Student: The target is a type II toxin-antitoxin system HicB family antitoxin from Lactobacillaceae: MSESKFTSYPAVFSQVGHPITVVFPDIPELTVSGENYAEAIVNATTSLKRYLEKNRNSNPSSKPSALKNVRDSFPKNLVQLVAVELNN

The starting nanobody, numbered sequentially along its chain, is: EVQLQASGGGLVQAGGSLRLSCAASGSLSGYRIMAWYRQSPGKERELVAKSVIGITIYADSVKGRFTISNDAAKNTVDLQMNSLKPEDTAVYYCNAAKLGKDAFSPDDNSVWGQGTQVTVSS

Structure prediction before any mutation:
Amino acid sequence: MSESKFTSYPAVFSQVGHPITVVFPDIPELTVSGENYAEAIVNATTSLKRYLEKNRNSNPSSKPSALKNVRDSFPKNLVQLVAVELNN
Amino acid sequence: EVQLQASGGGLVQAGGSLRLSCAASGSLSGYRIMAWYRQSPGKERELVAKSVIGITIYADSVKGRFTISNDAAKNTVDLQMNSLKPEDTAVYYCNAAKLGKDAFSPDDNSVWGQGTQVTVSS
Repeated sequence: MSESKFTSYPAVFSQVGHPITVVFPDIPELTVSGENYAEAIVNATTSLKRYLEKNRNSNPSSKPSALKNVRDSFPKNLVQLVAVELNN
Repeated sequence: EVQLQASGGGLVQAGGSLRLSCAASGSLSGYRIMAWYRQSPGKERELVAKSVIGITIYADSVKGRFTISNDAAKNTVDLQMNSLKPEDTAVYYCNAAKLGKDAFSPDDNSVWGQGTQVTVSS
């Protein structure tokens, strides 16, 4: 059986208007949205998992930033970790 | 239809500053993603800075030196570039995009400006 690995990245959520937009400071090319926070979280999780699986051998992204540092950089936004399970 | 025109490029010595401006011929209303890209000879176009509803994201190579900003009164998206290095030499392009359904692909609602040359001498 494959061993699972959990990894997480901080994500920054917009508070203005609809749709709710989610960006990852450590993965600048990844921008997702949802019509509400639940959808935005699901889409962010799905897209992050797809991104990390696609880029496993390329390793083009930096290591995840610390949640505290990202919150300090975006004090007016909701910042949450988005965690995904990757199979090796 | 929105058209974009980048300006403010030029020749500058290393350590210097430039401010690029991207003027829109029309309303940027509905364009939720504003970005600056650059392209050096023989390389692919790369993201420099991105603004998504006031959330600003920068490439690692420019973090702390460049600042993207929107000026709604002037209908521009500006890029302030400080502490310029020779490796910043490139043609700089501005881009406006509507929020698409695909996280990685720009859709057909994306608009590119003509580029402006930035040359940083040693």

Tutor: Every structure and change in binding here is a computed prediction, not a measurement.

Student: What happens with isoleucine in place of the binder's Val52 and threonine in place of Ile55?

Tutor: In CDR2, Val52 rests on target Thr21, Val23 and Thr31, and Ile55 on target Val12, Ser14, Val23 and Phe74. The variant greatly underperforms in silico, so the starting design remains the baseline. No reliable bound arrangement emerges, leaving no contacts to explain the loss.

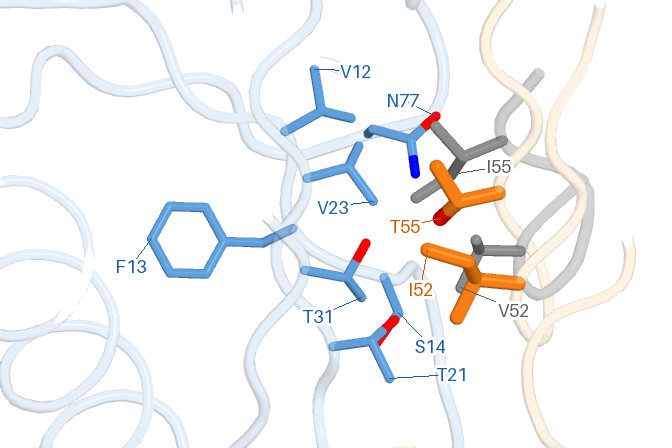
Binder substitutions Val52 to isoleucine and Ile55 to threonine near target Val12, Thr21 and Val23, with old side chains gray, new ones orange and target residues blue. Each close-up shows one of several predicted models, with close polar atoms joined by dashes; the text goes by what most predictions agree on, which may be fewer bonds.

Student: And histidine in place of Ile53?

Tutor: This CDR2 isoleucine leans on Val16 in a target loop. Histidine outperforms it in silico by a wide margin and enters the baseline. It lies against target Gly17 and His18 and hydrogen-bonds to Thr21, while binder Gly100 gains a backbone bond to target Ser33. A polar ring probably suits this spot because it can both pack and bond.

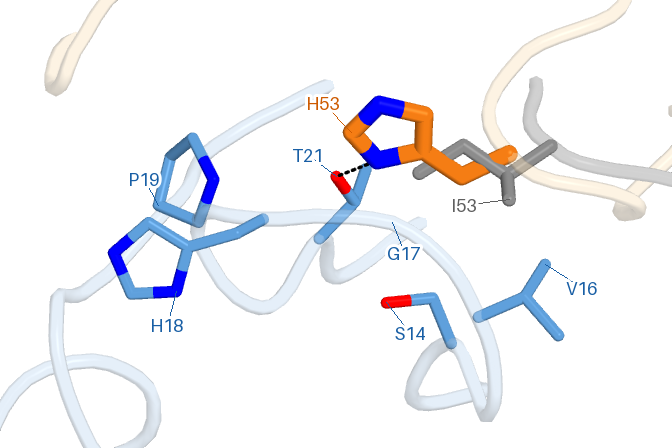
Histidine in place of binder Ile53, near target Val16, Gly17, His18 and Thr21.

Student: What about lysine in place of Arg32 and tyrosine in place of Lys101?

Tutor: Arg32 in CDR1 hydrogen-bonds to the target's His18 backbone; Lys101 in CDR3 only grazes target Val32, Ser33, Glu39 and Asn43. The pair performs about like the baseline and is dropped. Tyr101 meets target Pro19, Ser33 and Gly34 and bonds to Glu35, but Lys32 has no lasting contact. A gain and a loss may cancel.

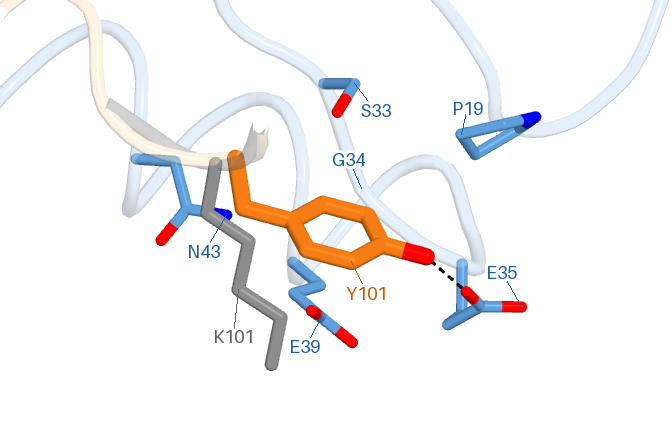
Tyrosine in place of binder Lys101, near target Pro19, Ser33, Gly34 and Glu35.

Student: Leucine in place of Arg32, with proline in place of Phe104?

Tutor: Arg32 has that backbone bond, and Phe104 in CDR3 sits against target Leu30 and Tyr51. This round underperforms in silico. Leu32 merely brushes target Pro19, Pro104 contacts target Val32 instead, and binder His53 leaves target Gly17 and His18. Any of the lost contacts could contribute.

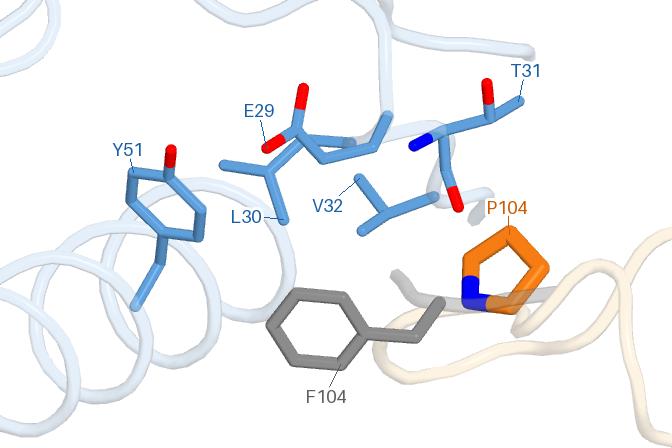
Proline in place of binder Phe104, near target Leu30, Val32 and Tyr51.

Student: How about asparagine in place of both His53 and Tyr58?

Tutor: His53 engages target Gly17, His18 and Thr21, whereas Tyr58 has no persistent partner. In silico, the variant underperforms the baseline. Asn53 keeps the Thr21 bond but loses the loop packing, Asn58 skims target Pro28, and binder Leu99 loses target Thr21 and Ser33. The bond alone may be insufficient, though the two substitutions cannot be separated.

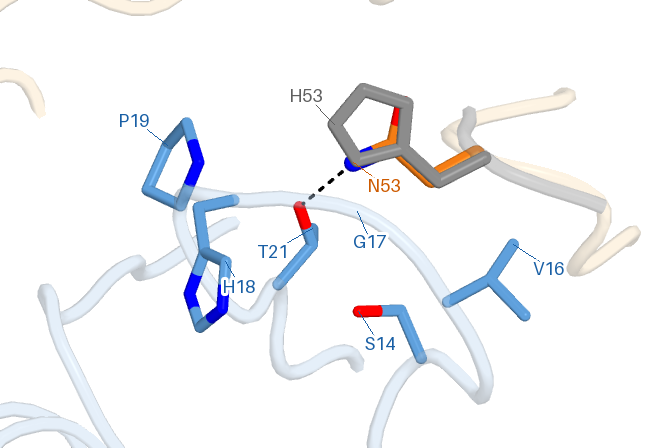
Asparagine in place of binder His53, near target Gly17, His18 and Thr21.

Student: Tryptophan in place of Ile57 and leucine in place of Ala103?

Tutor: Ile57 in CDR2 covers target Val23, Pro25 and Pro28; Ala103 in CDR3 fits against target Leu30 and Ser47. The larger pair underperforms in silico. Trp57 keeps both prolines and bonds to the Pro25 backbone but loses Val23, while Leu103 makes only glancing contacts. One or both may be too bulky.

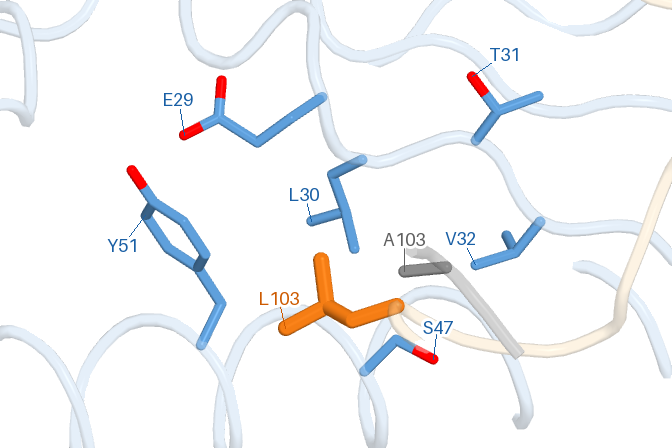
Leucine in place of binder Ala103, near target Glu29, Leu30 and Ser47.

Student: What comes of glutamate in place of Asp102 and asparagine in place of Ala103?

Tutor: In the baseline, Asp102 hardly reaches target Thr31, Val32, Ser47 and Arg50, and Ala103 touches target Leu30 and Ser47. The pair outperforms in silico, and both are carried forward. Glu102 hydrogen-bonds to Ser47 and forms a salt bridge with Arg50 on the target's helix. Binder Asn103 and Lys101 bond backbone to backbone with target Thr31 and Ser33, respectively, suggesting that CDR3 settles along that strand.

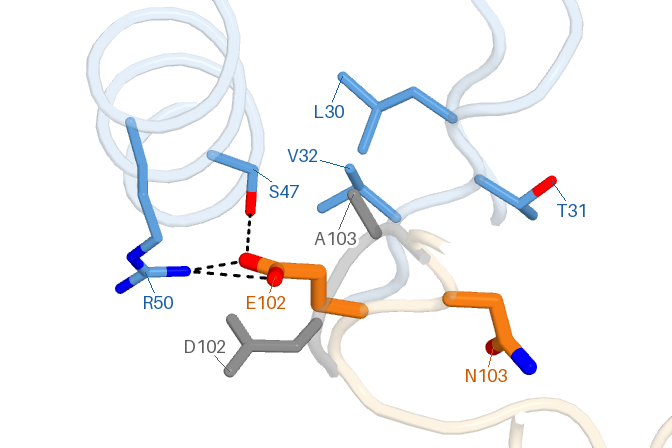
Glutamate and asparagine in place of binder Asp102 and Ala103, near target Thr31, Ser47 and Arg50.

Student: And alanine in place of Gly54, with aspartate back in place of Glu102?

Tutor: Gly54 in CDR2 grazes target Val16, and Glu102 holds target Ser47 and Arg50. This combination underperforms in silico. Ala54 has no stable contact, yet Asp102 keeps both the hydrogen bond and the salt bridge, so the contacts do not explain the decline.

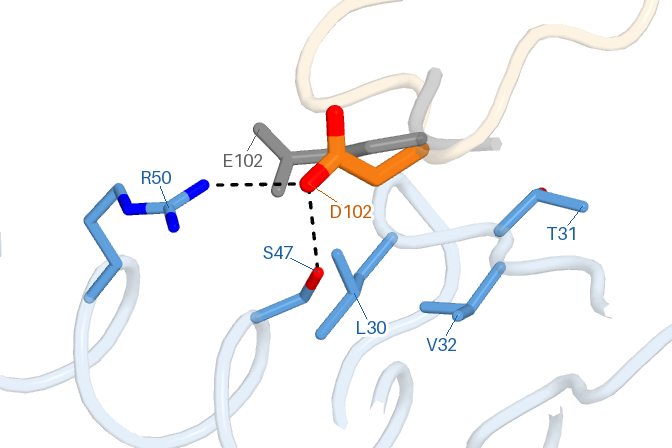
Aspartate in place of binder Glu102, near target Val32, Ser47 and Arg50.

Student: Tryptophan in place of Phe104?

Tutor: Phe104 lies on target Leu30 and Tyr51. The result is roughly level in silico, so phenylalanine stays. Tryptophan keeps those partners and adds target Arg50 and Lys54, but the extra surface apparently offers little.

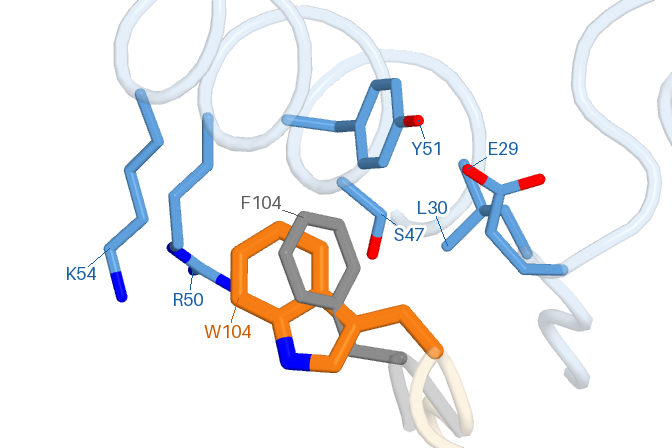
Tryptophan in place of binder Phe104, near target Leu30, Arg50, Tyr51 and Lys54.

Student: Leucine in place of Ile57?

Tutor: Ile57 now touches target Val23, Pro25, Pro28 and Phe74. Leucine about matches it in silico and is not adopted. It reaches the same residues, suggesting that this hydrophobic patch accepts either shape.

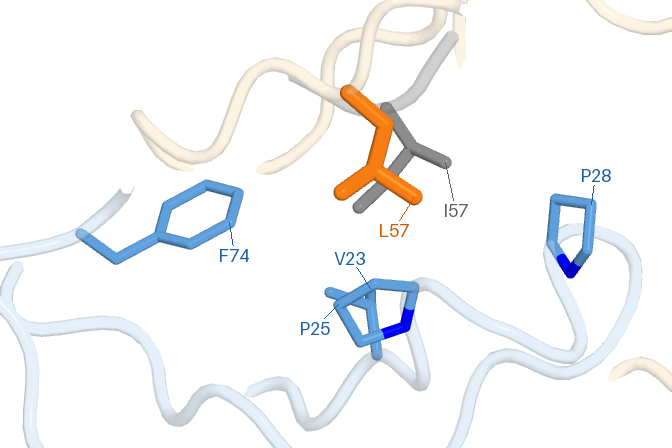
Leucine in place of binder Ile57, near target Val23, Pro25, Pro28 and Phe74.

Student: What about histidine in place of Lys50 and threonine in place of Ile57?

Tutor: Lys50 in CDR2 hydrogen-bonds to target Thr31 and the Pro28 backbone, beside the patch under Ile57. The variant underperforms heavily in silico. His50 retains only the Pro28 bond, and Thr57 only the Pro25 contact. Shorter reach at one position and polarity at the other may both be costly.

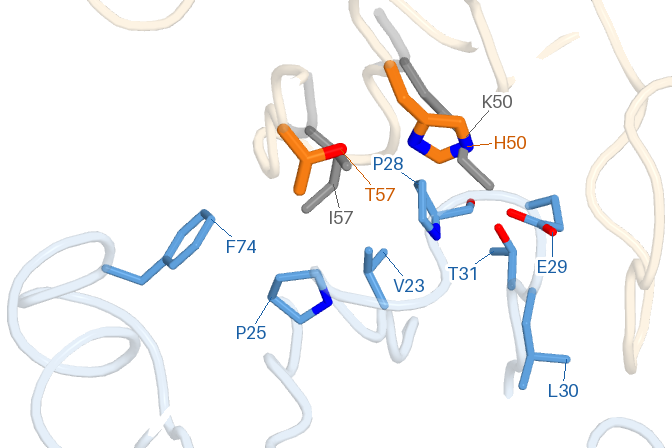
Histidine and threonine in place of binder Lys50 and Ile57, near target Pro25, Pro28 and Thr31.

Student: Alanine in place of Val52 and serine in place of Thr56?

Tutor: Val52 rests on target Thr21, while Thr56 just brushes target Phe74. The smaller pair underperforms in silico. Ser56 remains peripheral, Ala52 scarcely reaches the target, and binder His53 shifts from target Gly17 and His18 toward Ser14. Valine may help position its neighbor.

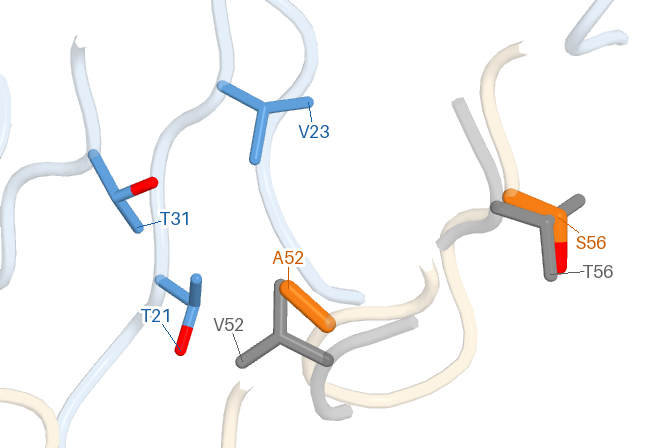
Alanine and serine in place of binder Val52 and Thr56, with target Thr21, Val23 and Thr31.

Student: How does serine in place of His53 fare?

Tutor: His53 lies against target Gly17 and His18, bonding to Thr21 and, in this baseline, the Pro19 backbone. Serine underperforms it in silico. It keeps only Thr21, and binder Val52 and Phe104 also lose contacts. This single substitution supports the idea that the ring's reach into the loop matters.

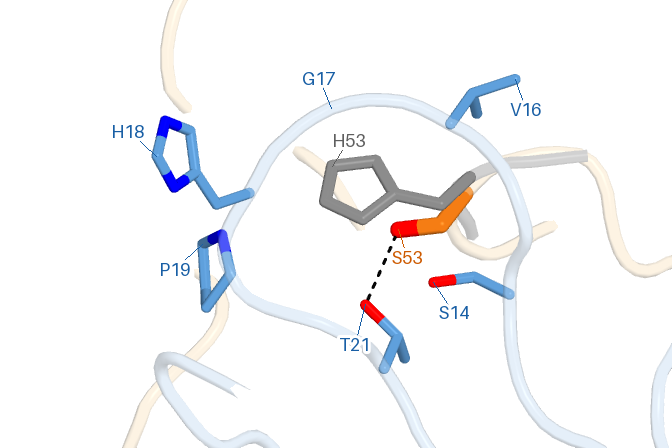
Serine in place of binder His53, near target Gly17, His18, Pro19 and Thr21.

Student: Histidine in place of Asn103 and aspartate in place of Phe104?

Tutor: Asn103 pairs with the target's Thr31 backbone, and Phe104 contacts target Leu30 and Tyr51. The round is about even in silico, and the baseline stands. His103 preserves the backbone bond, Asp104 makes only faint contacts, and binder Glu102 picks up target Leu30. The aromatic ring at 104 seems dispensable in this setting.

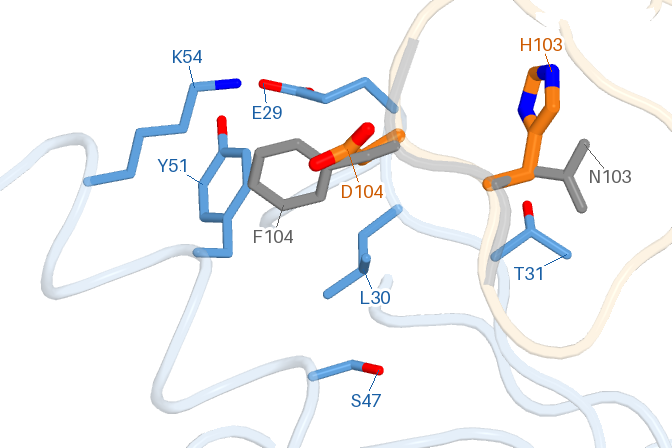
Histidine and aspartate in place of binder Asn103 and Phe104, near target Leu30, Thr31 and Tyr51.

Student: And valine in place of Ile57, with tyrosine in place of Lys101?

Tutor: Ile57 covers its hydrophobic patch, and Lys101 has a backbone bond to target Ser33. Together the substitutions outperform the baseline in silico, and both are kept. Val57 retains target Val23, Pro25 and Pro28 but not Phe74. Tyr101 keeps the backbone bond, spreads over target Pro19, Ser33, Gly34 and Glu35, and hydrogen-bonds to Glu35. That surface plausibly helps, but tyrosine brings no net gain in its earlier pairing with Lys32, and neither substitution is tested alone.

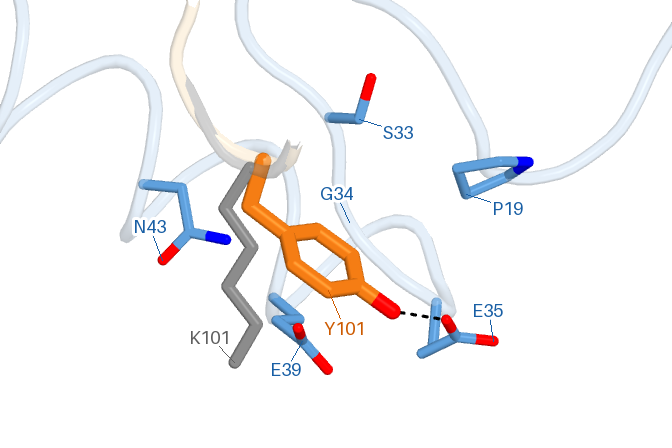
Tyrosine in place of binder Lys101, near target Pro19, Ser33, Gly34 and Glu35.

Student: Phenylalanine in place of Val57 and asparagine in place of Tyr101?

Tutor: The old residues make the contacts just described. In silico, the variant underperforms by a large margin. Phe57 misses target Pro25, Asn101 keeps only the backbone bond, and binder Lys50 loses its bond to target Thr31. Crowding in CDR2 and removal of the tyrosine ring could both contribute.

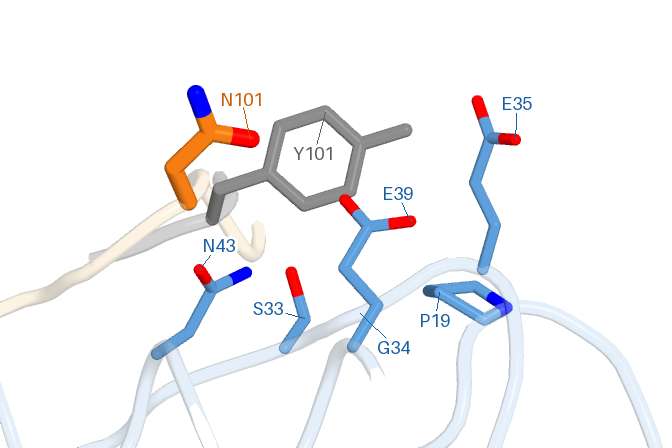
Asparagine in place of binder Tyr101, near target Pro19, Ser33 and Glu35.

Student: What about glutamine in place of Ile55 and alanine in place of Gly100?

Tutor: Ile55 sits on target Val12, Ser14, Val23 and Phe74; Gly100 in CDR3 skims target Ser33. This pair sharply underperforms in silico. Gln55 bonds to target Thr21 and the Val12 backbone, and the Ala100 backbone to target Ser33. However, the Phe74 contact disappears, and binder His53 leaves target Gly17 and His18. New hydrogen bonds may not repay the lost packing.

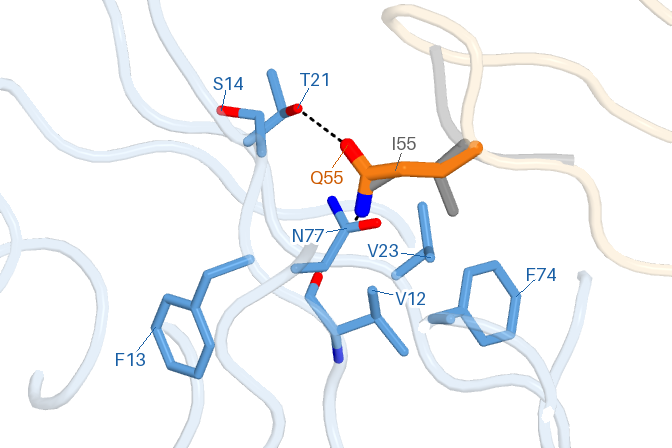
Glutamine in place of binder Ile55, near target Val12, Thr21, Val23 and Phe74.

Student: Which design comes out best overall?

Tutor: The one carrying His53, Val57, Tyr101, Glu102 and Asn103. It far outperforms the start in silico and has a confidently predicted interface: EVQLQASGGGLVQAGGSLRLSCAASGSLSGYRIMAWYRQSPGKERELVAKSVHGITVYADSVKGRFTISNDAAKNTVDLQMNSLKPEDTAVYYCNAAKLGYENFSPDDNSVWGQGTQVTVSS

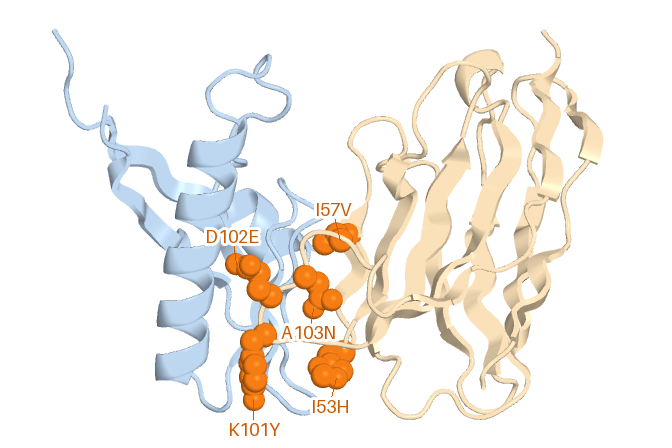
The final complex, with the target pale blue, the binder pale orange and side chains that differ from the start as orange spheres.

Student: So what does this target want from a binder?

Tutor: In CDR2, the predictions favor histidine at 53 against the target's Gly17 to Thr21 stretch, and a moderate aliphatic side chain at 57 over target Val23, Pro25 and Pro28. They also favor retaining Lys50 for hydrogen bonding and Val52 and Ile55 for hydrophobic packing. In CDR3, they favor backbone pairing with target Thr31 and Ser33, tyrosine at 101 beside target Pro19 and Glu35, and an acidic residue at 102 facing target Ser47 and Arg50. Position 103 accepts asparagine or histidine, and 104 is fairly tolerant.

They argue against small polar residues at 53, polar ones at 55, threonine or aromatics at 57, leucine at 103 and proline at 104. Apart from serine at 53, those warnings come from paired substitutions, so each is provisional.